# Fitting a minibinder to the ACB domain of ACBD5

How can a pair of helices cover a greasy patch while accommodating the charges around it? That is the problem posed by this site on the ACB domain of bovine acyl-CoA-binding domain-containing protein 5 (ACBD5). Its helices mix alanine, valine, leucine and methionine with lysine, arginine and glutamate, and the neighbouring loops add further nonpolar side chains and exposed backbone. Burying nonpolar surface is generally favourable, whereas taking a polar group out of water is costly unless it finds a new partner.

The target sequence is: HETRFEAAVKVIQSLPKNGSFQPTNEMMLKFYSFYKQATEGPCKLSKPGFWDPVGRYKWDAWSSLGDMTKEEAMIAYVEEMKKILETMPM

The starting binder, 73 residues long, is: SSFLSYEEQIELAKIKLPIVIGAFNIFIQYLIDDGSPFAKRLVKRARKFKRFFIRFMINLIKRLKRKAARGNQ

This is the structural model for those sequences.
Amino acid sequence: HETRFEAAVKVIQSLPKNGSFQPTNEMMLKFYSFYKQATEGPCKLSKPGFWDPVGRYKWDAWSSLGDMTKEEAMIAYVEEMKKILETMPM
Amino acid sequence: SSFLSYEEQIELAKIKLPIVIGAFNIFIQYLIDDGSPFAKRLVKRARKFKRFFIRFMINLIKRLKRKAARGNQ
């Protein structure tokens, strides 16, 4: 699980920011939340203030995973990578 | 914004390329080992994406080399 998770993370983090092949913001938020859960576990941070709307979206996404285990989050990251491969135009 | 020289950006790209190729190969092998019809379709798409990434990085390095050459004149 860890090996395929680490490979998926390296691929996703390598995507060109201005390339023709970009995940949506919604997809990237899922990758962010699964990555945080997989590496740090459930969210223990306080919700950011209203002046930080991007931080609030990221907090909501991570916090919403609840007590998903690190192993479950690694699997979810890999499954999200499969969805990208299946659906994203190339 | 990055303060790296064009030459430094070239060296970073050369270091990153084999690392990401290795990651693609690991993930492709995972799909091959799965062997399901769905995984087999994903292997084809993952190989195409890997080729696109390699071409993108090679072209990026070429553009950076041209910029570095102009900056030296």

Each step compares a variant with the baseline, the best design so far. All structures and outcomes here are computed, so they describe predicted binding rather than measurements.

## Step 1: F49M

F49M brings a predicted gain and enters the baseline. On the binder's second helix, Phe49 lies against target Leu15, Phe21 and Met90, whereas methionine reaches Leu85 and Met88. A nonpolar side chain less bulky than the ring may fit better where the target's helix gives way to a loop.

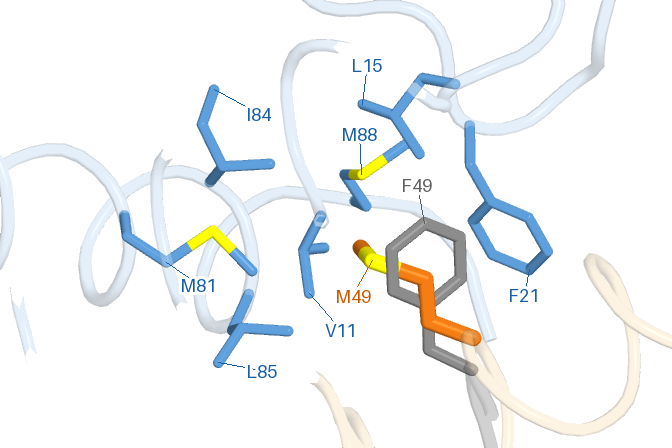
F49M beside target Leu15, Phe21, Leu85 and Met88, with the old side chain gray, the new one orange and target residues blue. Only one of the repeated predictions is pictured each time, with dashes for its possible hydrogen bonds; the text follows the consensus of the predictions, so the two can differ.

## Step 2: R45F

R45F causes a large predicted loss and is dropped. Binder Arg45, in helix 2, hydrogen-bonds to the backbone of target Leu85 and Met88 and lies along Glu86 and Met90. The variant cannot be placed reliably, so its contacts are unknown. A plausible cause is that phenylalanine's side chain offers the backbone no hydrogen bond.

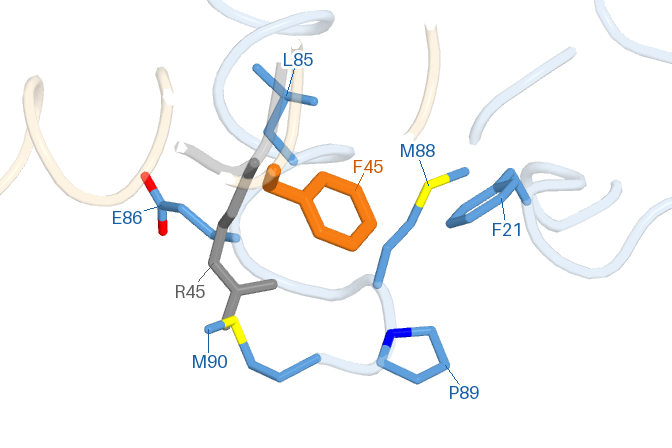
R45F with target Leu85, Glu86, Met88 and Met90.

## Step 3: F24W

With F24W comes a predicted loss, so binder Phe24 stays. This helix 1 residue rests on target Val11, and tryptophan also reaches Met81 and Leu85. Meanwhile, binder Phe27, Arg45 and Phe52 lose their packing against target Val78, Leu85 and Phe21, respectively. The larger ring seems to make room at the expense of the wider interface.

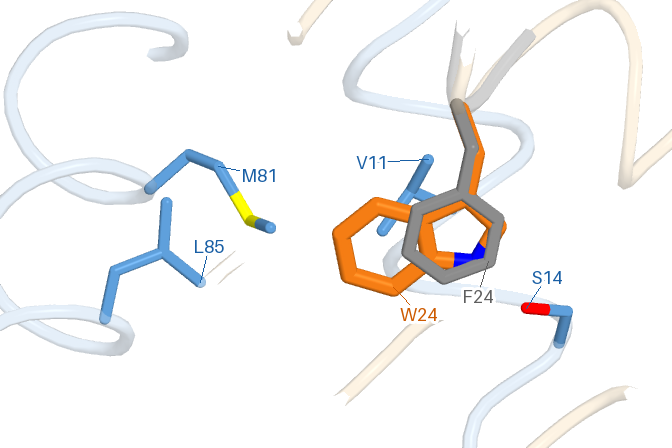
F24W among target Val11, Ser14, Met81 and Leu85.

## Step 4: F27L+F38R

F27L+F38R yields a predicted gain, and both mutations are carried forward. In binder helix 1, Leu27 keeps the ring's contacts with target Ala8 and Met81 but trades Val78 and Leu85 for Arg4, Ala7 and Val11. In helix 2, Arg38 still touches target Lys82 and Glu86 and adds salt bridges to Glu79 and Glu86, although Lys82 is a like charge. Better shape, charge pairing or both could be responsible; this step cannot separate them.

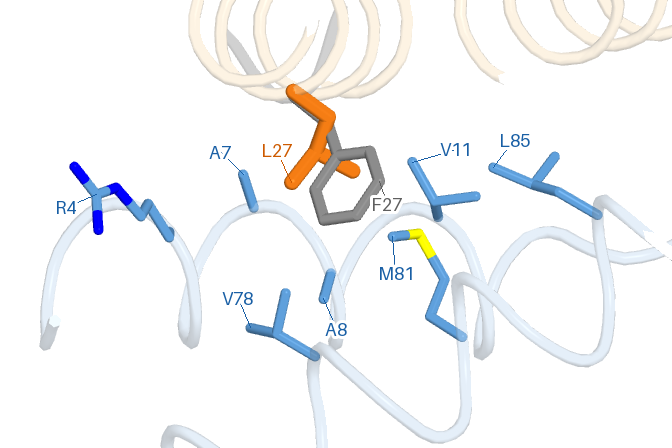
F27L with target Arg4, Ala7, Ala8, Val11, Val78, Met81 and Leu85.

## Step 5: F56Y

F56Y leaves predicted binding essentially unchanged and is not kept. Either ring at this helix 2 position leans on target Pro16, and the added hydroxyl finds no evident partner.

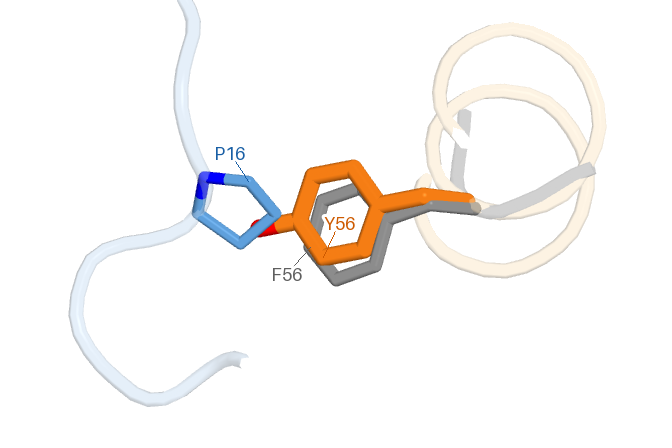
F56Y next to target Pro16.

## Step 6: K16Q+K48F

The prediction for K16Q+K48F is level with the baseline, which stands. Binder Lys16, in helix 1, touches target Ser14, while glutamine makes no lasting contact. In helix 2, Phe48 extends lysine's contact with target Met90 to Phe21 and Met88. The two effects may each be small, or they may cancel.

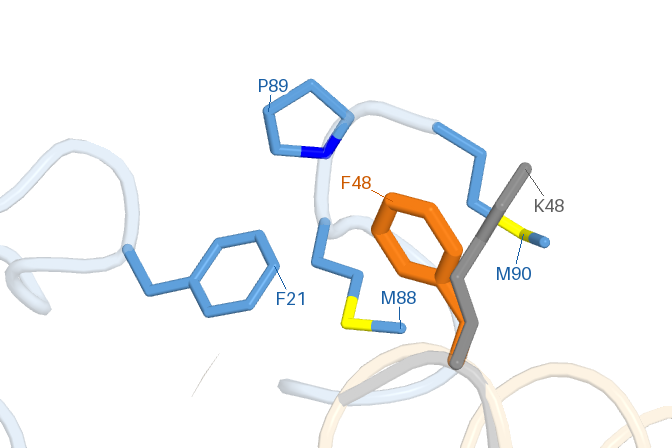
K48F alongside target Phe21, Met88, Pro89 and Met90.

## Step 7: F56M

F56M produces neither a predicted gain nor a loss, so binder Phe56 remains. Methionine covers target Pro16 as the ring does, suggesting that this contact does not require an aromatic side chain.

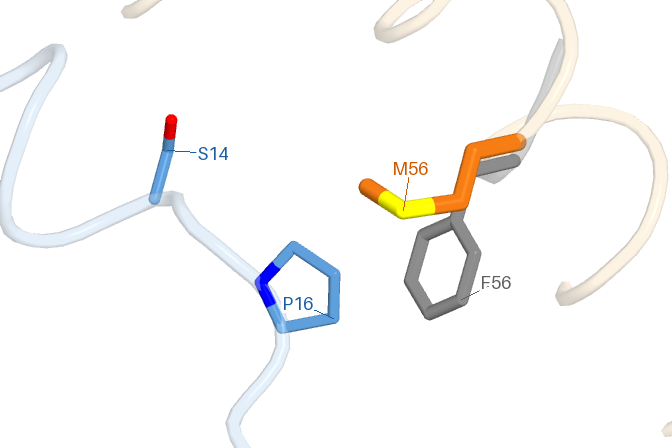
F56M near target Ser14 and Pro16.

## Step 8: G22E+R55K

G22E+R55K is neutral in the prediction, and neither mutation is retained. Binder positions 22, in helix 1, and 55, in helix 2, have no persistent contact with the target before or after, which probably explains the tolerance.

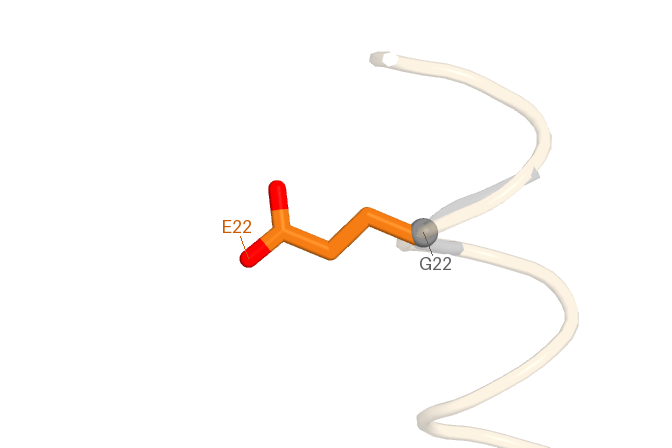
G22E, with no target residue close enough to be drawn.

## Step 9: Y30A

Predicted binding holds steady with Y30A, and the baseline keeps tyrosine. Binder Tyr30, in helix 1, touches target Arg4 and Lys82 and hydrogen-bonds to the latter; alanine retains only Arg4. The lost bond may be worth little in competition with water. Alternatively, new hydrogen bonds from binder Arg45 and Lys48 to the target backbone may compensate.

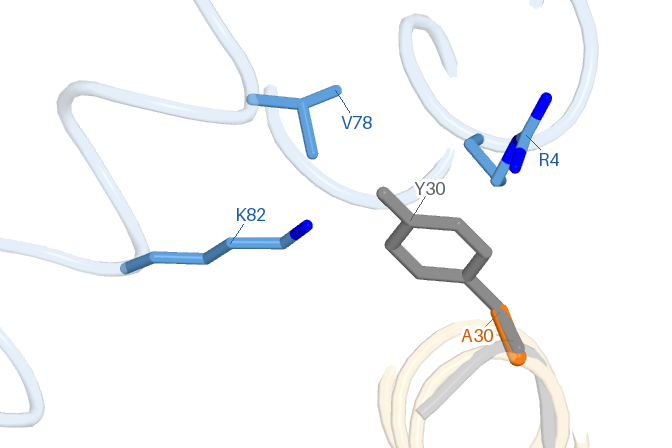
Y30A with target Arg4, Val78 and Lys82.

## Step 10: M49V

M49V makes no appreciable predicted difference and is set aside. In the current baseline, binder Met49 meets target Val11, Leu15, Leu85 and Met88. Valine exchanges Val11 for Met90 and keeps the rest. Both side chains reach Leu85 and Met88, which the starting phenylalanine misses, so this placement may matter more than length.

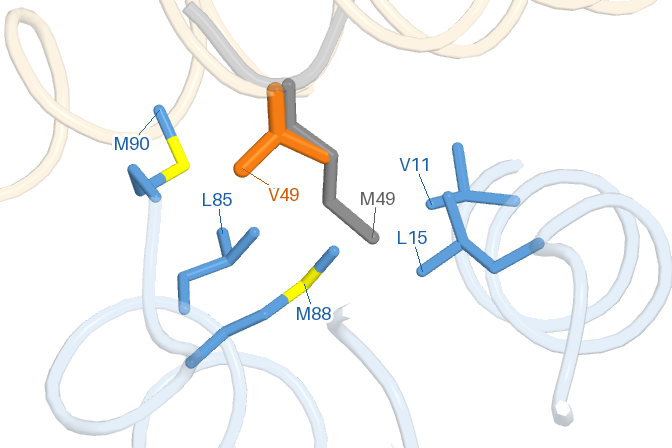
M49V among target Val11, Leu15, Leu85, Met88 and Met90.

## Step 11: Y30W

Y30W roughly ties with the baseline in predicted binding and is not adopted. Tryptophan keeps target Arg4 and Lys82 as neighbours and adds Val78, but gives up the hydrogen bond to Lys82. With alanine also tolerated, binder position 30 appears undemanding about size.

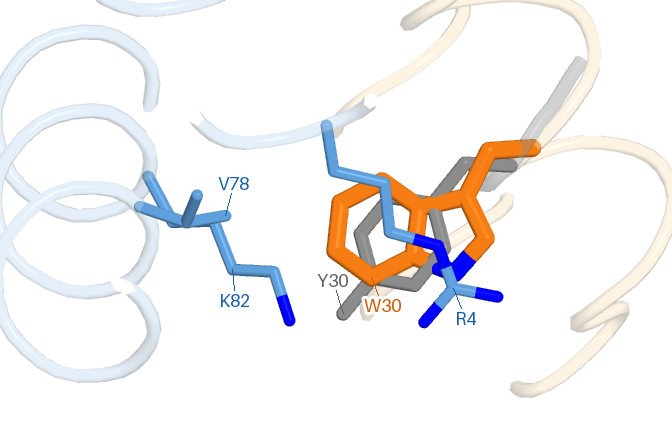
Y30W beside target Arg4, Val78 and Lys82.

## Step 12: R45N

R45N leaves the prediction about where it was, and binder Arg45 stays. Asparagine loses the hydrogen bond to the backbone of target Met88 but preserves the one to Leu85, while binder Lys48 gains bonds to the backbone of target Pro89 and Met90. Set against R45F, this suggests that hydrogen bonding matters more at position 45 than positive charge.

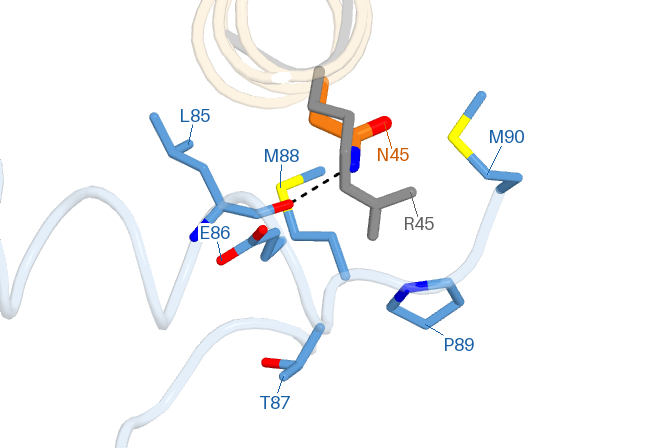
R45N along the target stretch from Leu85 to Met90.

## Step 13: A23V+L27I

A large predicted loss follows A23V+L27I, and both are discarded. Binder Val23 touches target Ala7 and Lys10 as alanine does, while Ile27 loses leucine's contacts with target Arg4 and Val11. Nearby, binder Lys16 and Val20 part from target Ser14, and binder Ile19 from target Lys10. Both new side chains branch close to the backbone and may prop helix 1 away from the target, but neither can be blamed alone.

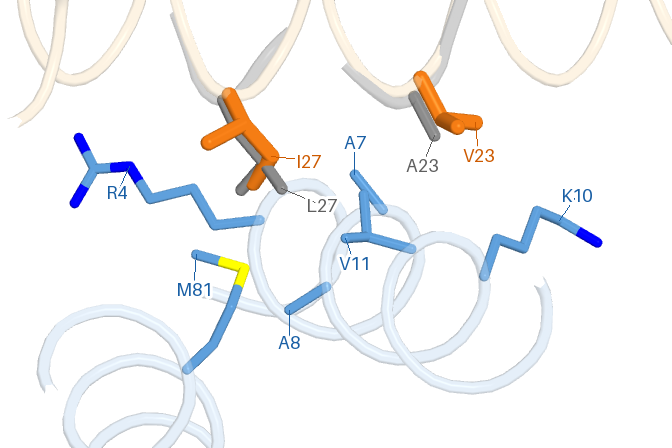
A23V+L27I facing target Arg4, Ala7, Ala8, Lys10, Val11 and Met81.

## Step 14: F56W

For F56W the predicted outcome is flat, leaving the baseline intact. Even tryptophan's larger ring contacts only target Pro16, like every other side chain tried at this position.

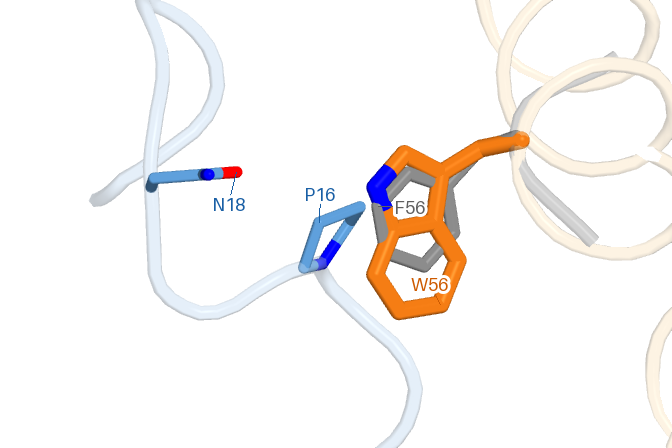
F56W near target Pro16 and Asn18.

## Step 15: A46L

A46L gives a slight predicted gain and joins the baseline. Both side chains at this helix 2 position touch target Leu85, though leucine may cover it more fully. Neighbouring changes could also contribute: binder Arg45 gains a hydrogen bond to the backbone of target Glu86, and binder Lys48 reaches target Met88 and bonds to the backbone of Pro89.

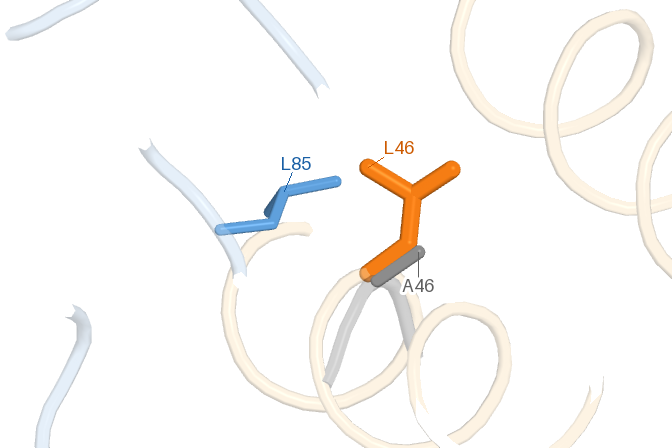
A46L against target Leu85.

## Step 16: R38E+F56Y

R38E+F56Y shows no clear predicted gain or loss and is not carried forward. Binder Tyr56 stays on target Pro16. Binder Glu38 forfeits the salt bridges to target Glu79 and Glu86 and puts a like charge near the latter. However, binder Arg41 now pairs with target Glu86, which may offset the cost. This tolerance cautions against crediting step 4 to arginine alone.

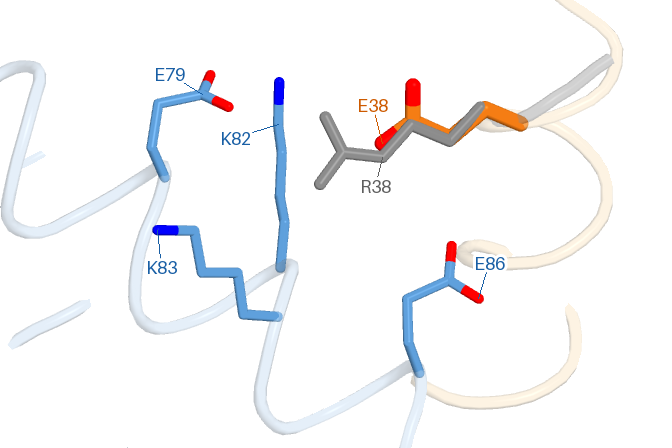
R38E with target Glu79, Lys82, Lys83 and Glu86.

## The resulting design

The best design overall is the baseline from step 15, F27L+F38R+A46L+M49 in place of the starting Phe49. It shows a large predicted gain over the start, and its interface is modelled with confidence.

Its sequence is: SSFLSYEEQIELAKIKLPIVIGAFNILIQYLIDDGSPRAKRLVKRLRKMKRFFIRFMINLIKRLKRKAARGNQ

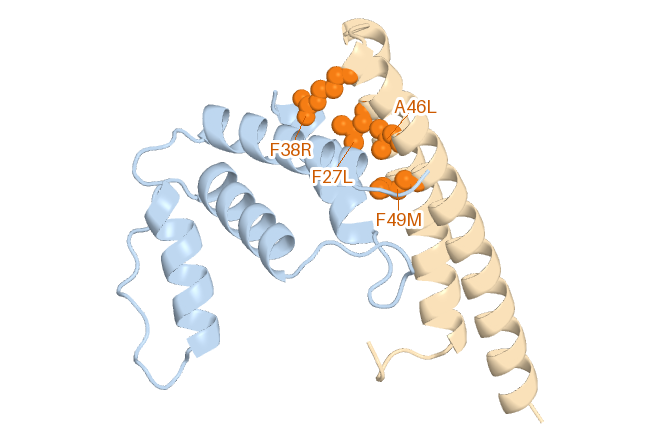
The final complex, with the target pale blue, the binder pale orange and side chains that differ from the start as orange spheres.

## What this target wants from a binder

The predictions favor a closely fitted nonpolar core. On binder helix 1, Ala23, Phe24 and Leu27 cover the patch around target Ala7, Val11 and Met81. On helix 2, Leu42, Leu46 and Met49 gather around target Leu85. Leucine is slightly preferred to alanine at 46, and valine serves about as well as methionine at 49.

Beside that core, the predictions favor a side chain at binder position 45 that can hydrogen-bond to the backbone of target Leu85, as arginine and asparagine do. The edges are more forgiving: binder position 30 accepts small or large residues, and 56 accepts aromatics or methionine. A positive partner for target Glu86 may help, although no variant isolates its effect.

The binder changes to avoid, judging by predicted binding, are phenylalanine at 45 or 49, tryptophan at 24, and valine at 23 combined with isoleucine at 27.